# Antibody recognition of Clostridium kluyveri ribose-5-phosphate isomerase

The target is ribose-5-phosphate isomerase from Clostridium kluyveri.

Target sequence: MKRYFTDKEKVYCKIIDILCEYKGLHKQDLLQILKDRSCKHLYFLLIKKYKCCDLELIQKDFPLLNKNNIKNNIKKAEEKLLLNKHIREMYFEAEEILNKAK

Starting antibody Fv, numbered sequentially along each chain: VH: QVQLVESGPALVKPTQTLTLTCSFSGFSLSTSRMSVSWIRQPPGKALEWLALIGIFGRKFYSSSLKTRLTISKDTSKSQVVLTMTNMDPVDTATYYCARVNLRASSGKYALDLWGRGTLVTVSS VL: QPVLTQPPSASGTPGQRVTISCSGSSSNIGSSYVSWYQQVPGTAPKLLIYGDERDGSGVPDRFSGSKSATSASLAISGLQSEDEADYYCAAVGSSYSPDQVFGGGTKLTVL

Predicted structure:
Amino acid sequence: MKRYFTDKEKVYCKIIDILCEYKGLHKQDLLQILKDRSCKHLYFLLIKKYKCCDLELIQKDFPLLNKNNIKNNIKKAEEKLLLNKHIREMYFEAEEILNKAK
Amino acid sequence: QVQLVESGPALVKPTQTLTLTCSFSGFSLSTSRMSVSWIRQPPGKALEWLALIGIFGRKFYSSSLKTRLTISKDTSKSQVVLTMTNMDPVDTATYYCARVNLRASSGKYALDLWGRGTLVTVSS
Amino acid sequence: QPVLTQPPSASGTPGQRVTISCSGSSSNIGSSYVSWYQQVPGTAPKLLIYGDERDGSGVPDRFSGSKSATSASLAISGLQSEDEADYYCAAVGSSYSPDQVFGGGTKLTVL
Repeated sequence: MKRYFTDKEKVYCKIIDILCEYKGLHKQDLLQILKDRSCKHLYFLLIKKYKCCDLELIQKDFPLLNKNNIKNNIKKAEEKLLLNKHIREMYFEAEEILNKAK
Repeated sequence: QVQLVESGPALVKPTQTLTLTCSFSGFSLSTSRMSVSWIRQPPGKALEWLALIGIFGRKFYSSSLKTRLTISKDTSKSQVVLTMTNMDPVDTATYYCARVNLRASSGKYALDLWGRGTLVTVSS
Repeated sequence: QPVLTQPPSASGTPGQRVTISCSGSSSNIGSSYVSWYQQVPGTAPKLLIYGDERDGSGVPDRFSGSKSATSASLAISGLQSEDEADYYCAAVGSSYSPDQVFGGGTKLTVL
């Protein structure tokens, strides 16, 4: 399996699709991803995991995020991963879906 | 099977910096989920939690030892490193690394796999 | 930061049921699940109990755990000579940090 040859934009779009599916969101409602606490944490965990943290990529959907915002949200999301069973279950389910795309 | 092995010096002089390495091995463990906590046990005494590094690199330290501890992870080498500065004879202990298990069915994380430990003696 | 308190020792004879207590506070035991670790002298600790589950396939069903708002108990039924060890309770000490807080340990002697 050669994950390194996957287009980052394609992986990022799959991350967004998973988040929208979990919360019943349409892609035009992407701002709701950051308003829902669990969805927000999951977003930041997944972009970190799959190395989709390029600021230009993220700012197309969330133009107010900067490098410090992203860094701090990833740190907070990992704290929740350690302390919240629901966040862990959602994360590992999403990770499995994304890894099967190979 | 999955194993953790601690390595480092058996003897350290006061004021020196201790560097300990925790190495993962085994084909059932993914380096993408490598998360480790360090715990120590002075001879004949209780366990003391020191530090934790998460699968994404978030670092946590014991509040009493925070200024002396640094934890880091190299996923390419399947290693986690703990550094503790300004060692003192009271820091003599067996040092363990333990796997952080996030898949427990209840509550918060557990430490489900421990290395055999390495005794570090701090003496002049 | 609250210390988890365990009796320093406990004992029983083979076949008996023994309980080991762990006293804490609502901020540690009350807010998280309690883990129990077994440490045979000269060896590393081994996870026995996390919450309401025994750890893995290697922990006999005669080990069980329970908790209340400020305390926890490890019960060992059908006590066997190989159960002679030190036992530690642990909890995550707050809602905002993953710090583990360990009890002082209980030395169990099988008579």

Every structure and binding effect described here is computed rather than measured.

## Step 1

The sequence containing heavy-chain L52R, F56Y and F60A is predicted to bind more loosely than the parent sequence. In the parent, F56 nestles among target L45, K48, K49, E78, L81 and Y91, while L52 and F60 meet target L82. The variant has no reliable pose, but adding polarity and removing a ring plausibly spoil this hydrophobic fit.

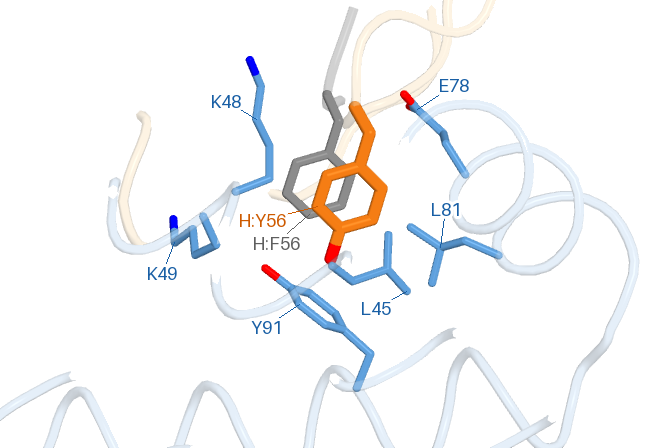
Heavy-chain F56Y overlaid on the parent pose near target L45, L81 and Y91, with the old side chain gray, the new one orange and target residues blue. The close-ups each come from a single predicted structure, whose polar contacts are dashed; some don't hold up in repeat predictions, and the text doesn't count them.

## Step 2

With heavy-chain F56W and L102P and light-chain S95H, binding is expected to fall sharply, and no dependable pose emerges. L102 had rested against target L81, L82, R88 and F92, with a backbone hydrogen bond to R88. Proline may distort that loop, and tryptophan may crowd position 56. S95 had only grazed target L83.

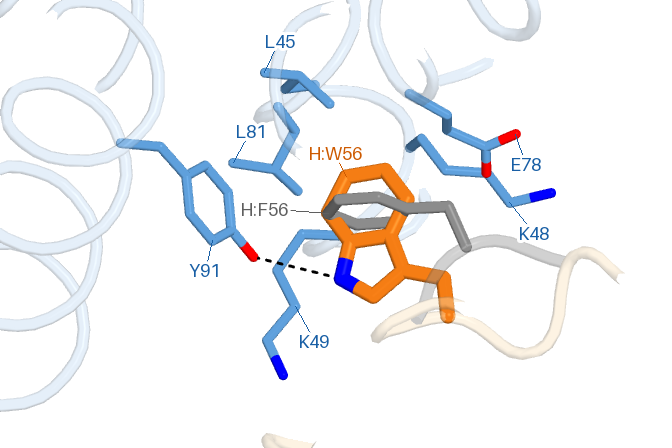
Heavy-chain F56W with target L45, K48, L81 and Y91.

## Step 3

Heavy-chain I55S and K108D give a much looser predicted binder, whose placement is uncertain. The old side chains lay against target L81 and L83, respectively. Both replacements offer these leucines less hydrocarbon, and aspartate also reverses a charge, though the swaps cannot be judged separately.

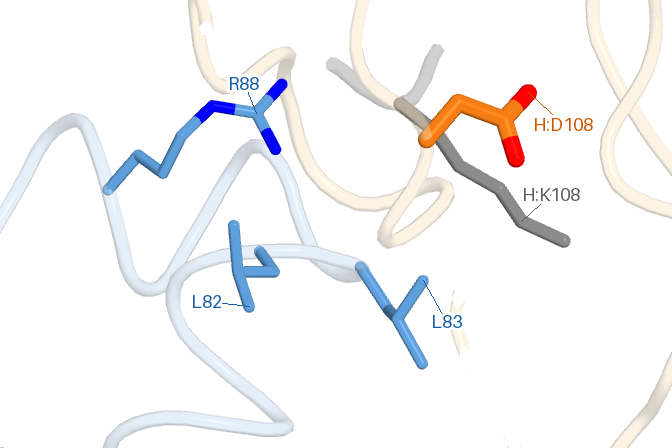
Heavy-chain K108D overlaid on the parent pose beside target L82, L83 and R88.

## Step 4

The variant with heavy-chain L102P and S106R and light-chain V92A shows greatly reduced predicted binding and no settled pose. S106 had brushed target K85 and R88, which could repel an arginine, and V92 had skimmed target L83. The recurrence of L102P casts suspicion on proline without isolating its effect.

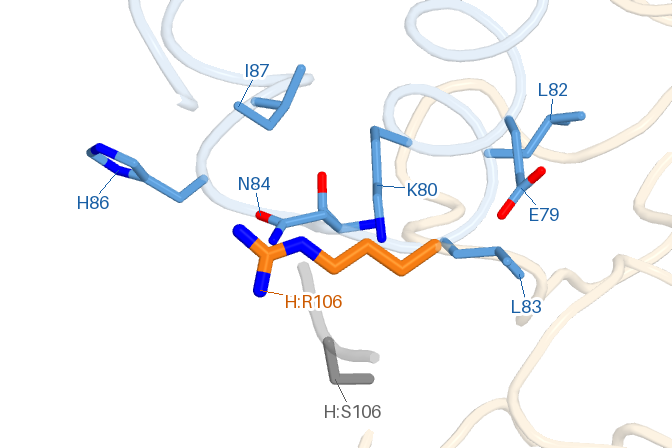
Heavy-chain S106R overlaid on the parent pose, with target L82, L83 and N84.

## Step 5

The sequence containing heavy-chain G57D and R58G and light-chain S32Q is predicted to bind more tightly, and becomes the parent sequence. D57 forms a salt bridge with target K48 in place of glycine's backbone bond to target E78. Position 58 gives up arginine's contacts with target K75 and E79 but keeps its backbone bond to E78. Q32, unlike the serine, reaches the backbone of target L83.

The pose also shifts. Heavy-chain R33 pairs with target E96 and light-chain Y33 meets target K85, while some packing on target L81 and L82 is lost. The gain may reflect this whole rearrangement.

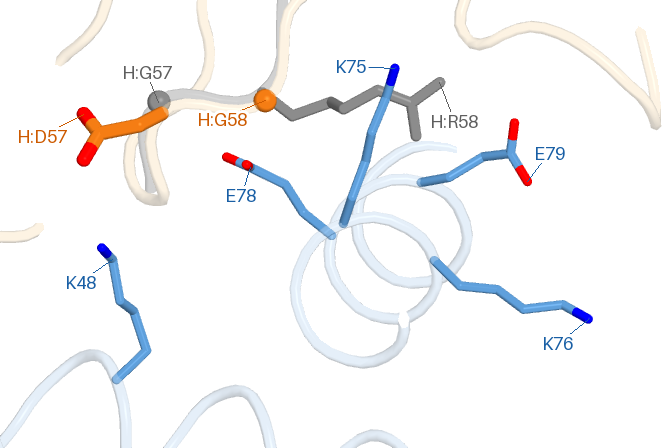
Heavy-chain G57D and R58G with target K48, K75, E78 and E79.

## Step 6

Once heavy-chain F56E and light-chain Q32F, Y33W and Y96L are introduced, binding is expected to drop steeply. No trustworthy pose results. Glutamate replaces a well-packed ring with a charge near target E78, and phenylalanine cannot make glutamine's hydrogen bond to target L83. The replaced tyrosines had contacted target K85 and, faintly, E79 and L83.

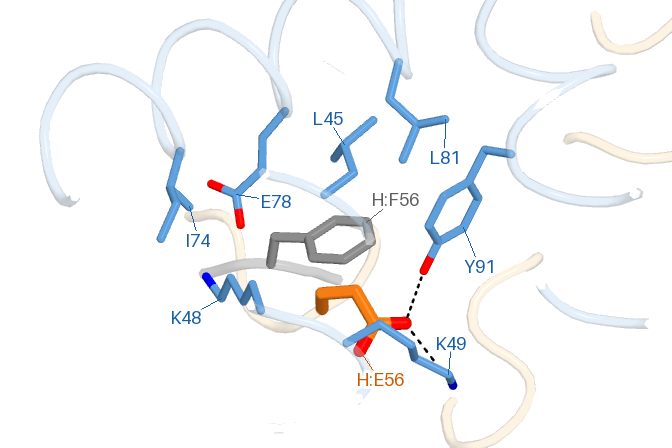
Heavy-chain F56E with target L45, K48, E78 and Y91.

## Step 7

Heavy-chain S32R and F60I yield a looser predicted binder. Arginine, like serine, hardly engages target K49. F60 had covered target E78, E79 and L82, whereas isoleucine only grazes L82, suggesting that the ring's breadth matters. The salt bridges to target K48 and E96 also disappear, although heavy-chain L102 regains packing on target R88.

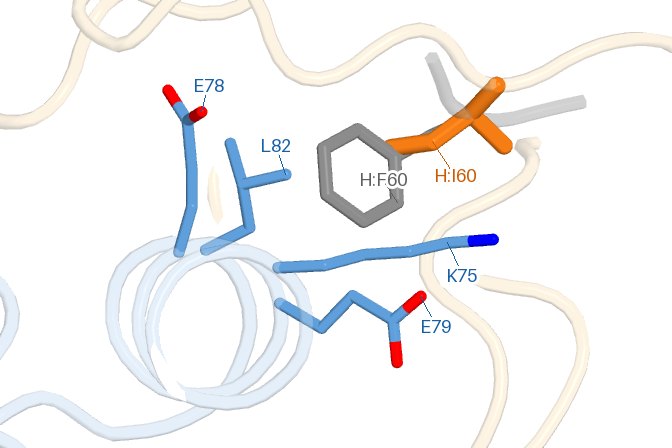
Heavy-chain F60I with target K75, E78, E79 and L82.

## Step 8

The variant with heavy-chain F56V and F60M and light-chain Y50N shows much weaker predicted binding, with its pose unresolved. Both phenylalanines flanking target E78 are gone, and hydrophobic character alone may not replace their shape. Y50, a framework residue, had only marginal contact with target R88.

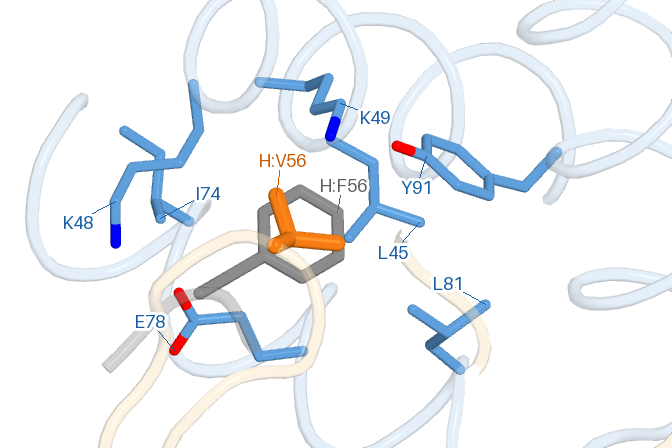
Heavy-chain F56V with target L45, K48, L81 and Y91.

## Step 9

The sequence containing light-chain V92R and S97N is predicted to bind far more loosely. Arginine lies against target L83 as valine did, and asparagine, like serine, makes only slight contact. The contacts do not explain the loss, though placing a charge against leucine could be costly.

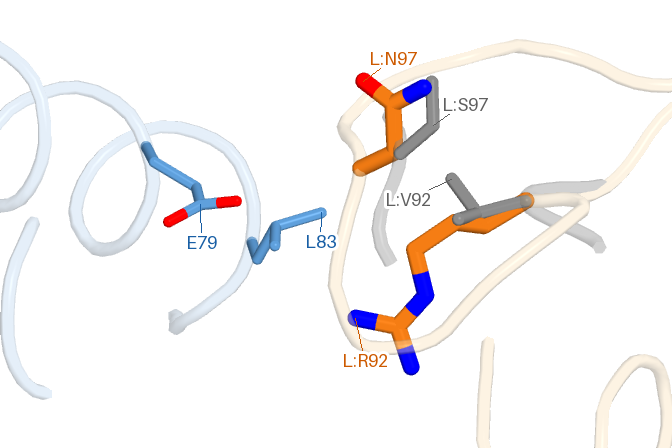
Light-chain V92R and S97N near target E79 and L83, with the old binder overlaid on the new pose.

## Step 10

With heavy-chain I55R, G58R and L102Y, binding is expected to decrease greatly, and the antibody finds no convincing pose. Positions 55 and 58 had bonded to target E78 through their backbones, and L102 had leaned on target F92. Arginines may suit the nearby target lysines poorly, and tyrosine may be too bulky.

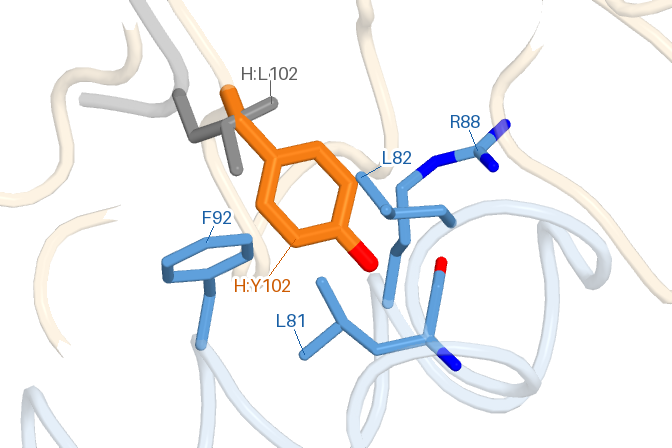
Heavy-chain L102Y overlaid on the parent pose beside target L81, L82, R88 and F92.

## Step 11

Heavy-chain L52F and S106D with light-chain Y96F make a far looser predicted binder that lacks a reliable pose. L52 had only brushed target L82, S106 target E89, and Y96 target E79 and L83. These faint contacts explain little, although crowding at 52 or repulsion between D106 and E89 is possible.

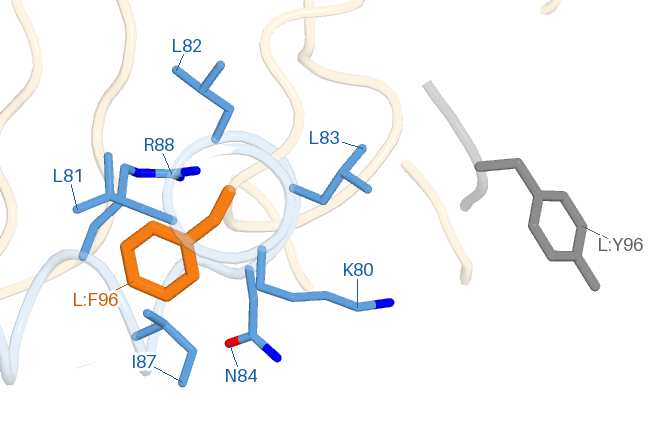
Light-chain Y96F overlaid on the parent pose, with target L82, L83 and N84.

## Step 12

The variant with heavy-chain K59E and A104K shows improved predicted binding and becomes the parent sequence. Where K59 scarcely met target K75, E59 makes a backbone hydrogen bond to it, and the charge reversal may ease repulsion. A104 had no lasting contact, but lysine lays its hydrocarbon stem on target F92 and forms a salt bridge with target E96.

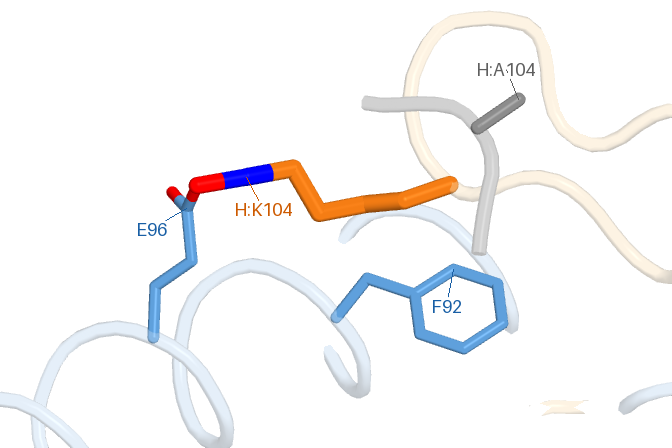
Heavy-chain A104K with target F92 and E96.

## Step 13

The sequence containing heavy-chain S105K and Y109W and light-chain G93D and S97G is predicted to bind more tightly, and all are carried forward. W109 reaches target L82, which tyrosine did not steadily contact. Positions 105 and 93 remain disengaged, and 97 still only skims target E79 and L83. Its neighbor P98 now settles against both, perhaps because glycine lets the loop adjust.

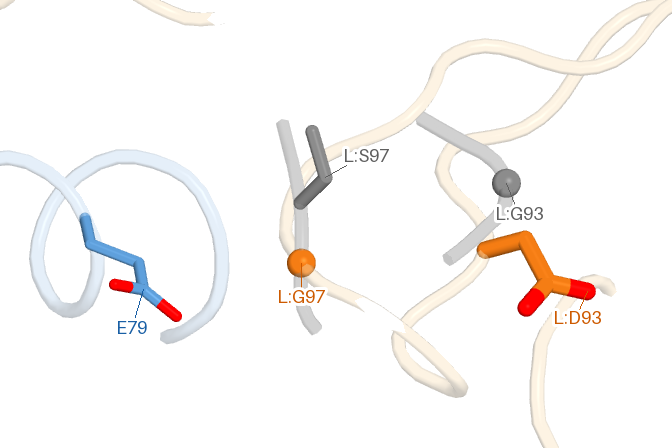
Light-chain S97G and G93D with target E79.

## Step 14

With heavy-chain R33K and I55Y, binding is expected to stay about level, so the parent sequence is retained. Lysine loses arginine's packing on target F92 and salt bridge to target E95, but heavy-chain K104 takes up E95, possibly compensating. Tyrosine keeps isoleucine's backbone bond to target E78 and adds no contact.

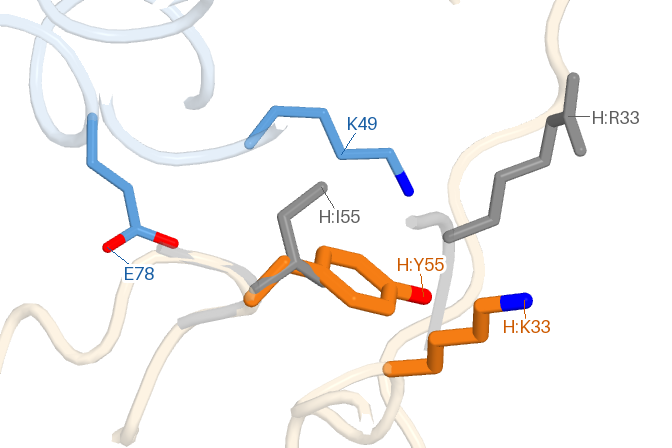
Heavy-chain R33K and I55Y near target K49 and E78, with the old binder overlaid on the new pose.

## Step 15

Heavy-chain G107E and W109M with light-chain P98F give a binder predicted to be about as tight as the parent sequence, which stays. E107 preserves the backbone bond to target R88 and adds packing on target E89. Methionine still covers target L82, while F98 holds target L82 and L83 but loses E79. Gains and losses may cancel.

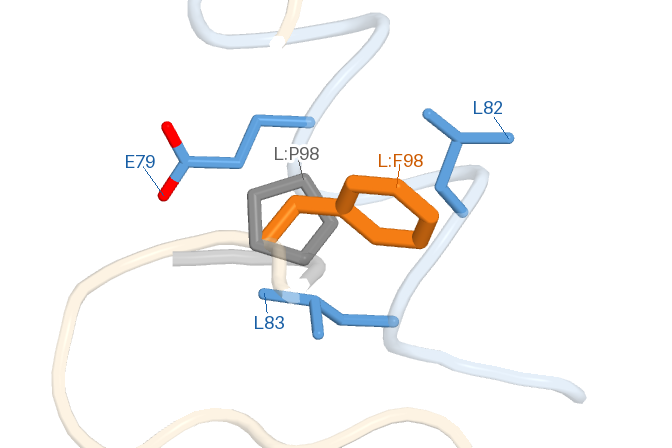
Light-chain P98F with target E79, L82 and L83.

## Step 16

The variant with heavy-chain I55S and G107L shows improved predicted binding and becomes the parent sequence. Both positions keep their backbone bonds, to target E78 and R88 respectively. Leucine also packs along target R88 and E89, offering a nonpolar surface that glycine lacks. Heavy-chain S32 gains packing on target Y91, while heavy-chain R33 loses target E95 and light-chain P98 loses target L83.

I55S also appeared in step 3, so that loss may reflect K108D, or the contact isoleucine then had with target L81.

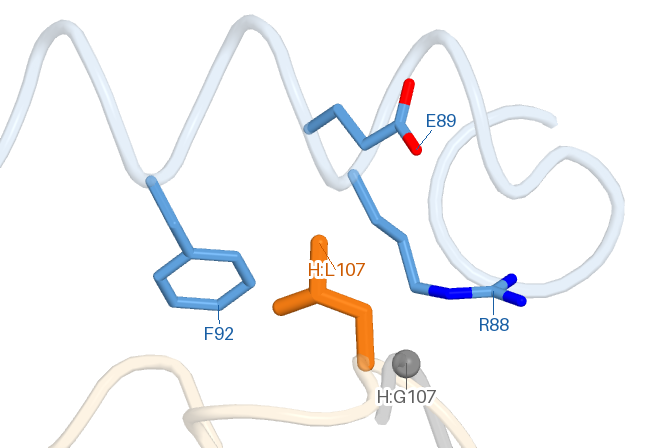
Heavy-chain G107L with target R88, E89 and F92.

## Step 17

The sequence containing heavy-chain L52D, D57Y and F60Y is predicted to bind far more loosely, and its pose is indeterminate. Tyrosine cannot reproduce D57's salt bridge to target K48. The other swaps add a charge near target L82 and a hydroxyl to the ring packed against target K75, E78, E79 and L82, and either could be unfavorable.

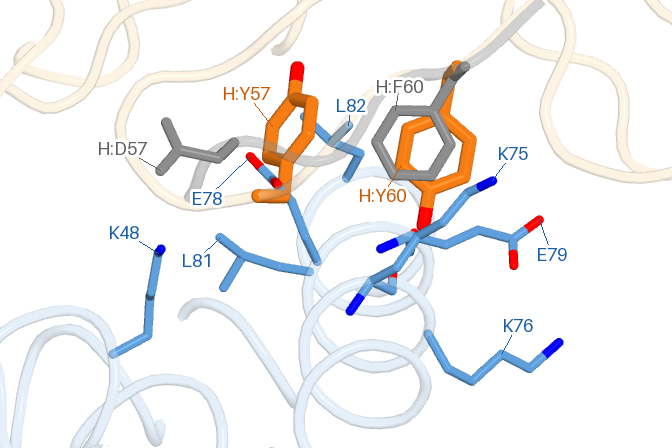
Heavy-chain F60Y and D57Y overlaid on the parent pose near target K48, E78, E79 and L82.

## What the target favors

The best design comes from step 16. It has a confidently modelled interface and is predicted to bind far better than the start.

Final sequence: VH: QVQLVESGPALVKPTQTLTLTCSFSGFSLSTSRMSVSWIRQPPGKALEWLALIGSFDGEFYSSSLKTRLTISKDTSKSQVVLTMTNMDPVDTATYYCARVNLRKKSLKWALDLWGRGTLVTVSS VL: QPVLTQPPSASGTPGQRVTISCSGSSSNIGSQYVSWYQQVPGTAPKLLIYGDERDGSGVPDRFSGSKSATSASLAISGLQSEDEADYYCAAVDSSYGPDQVFGGGTKLTVL

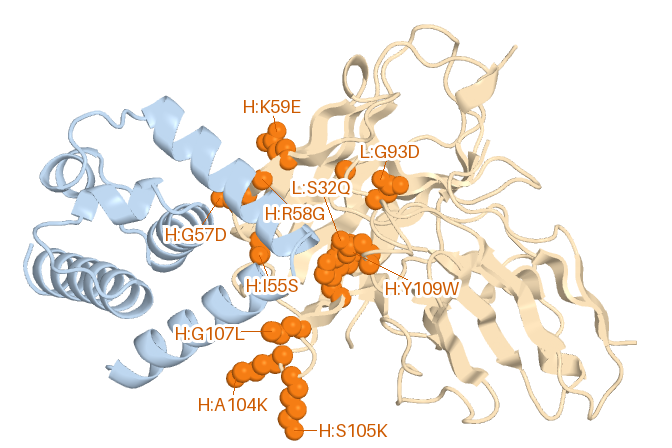
The final complex, with the target pale blue, the binder pale orange and side chains that differ from the start as orange spheres.

The predictions favor phenylalanine at heavy-chain 56, against target L45, L81 and Y91, and at 60, across target K75, E78, E79 and L82. Between them, aspartate at 57 pairs with target K48, while small residues at 55 and 58 suffice for backbone bonds to E78. Glutamate suits 59, beside target K75.

Leucines at heavy-chain 102 and 107 cover target R88, E89 and F92, with heavy-chain R33 also resting on F92. Heavy-chain S32 hydrogen-bonds to target K49, Y91 and E95. The exposed backbone of target L82 and L83 takes hydrogen bonds from heavy-chain W109 and light-chain Q32, while light-chain P98 and V92 supply nonpolar packing.

The predictions argue against replacing heavy-chain L52, F56, F60 or L102, and against adding charges beside target L82 and L83. Because every swap is tested in combination, these preferences remain inferences.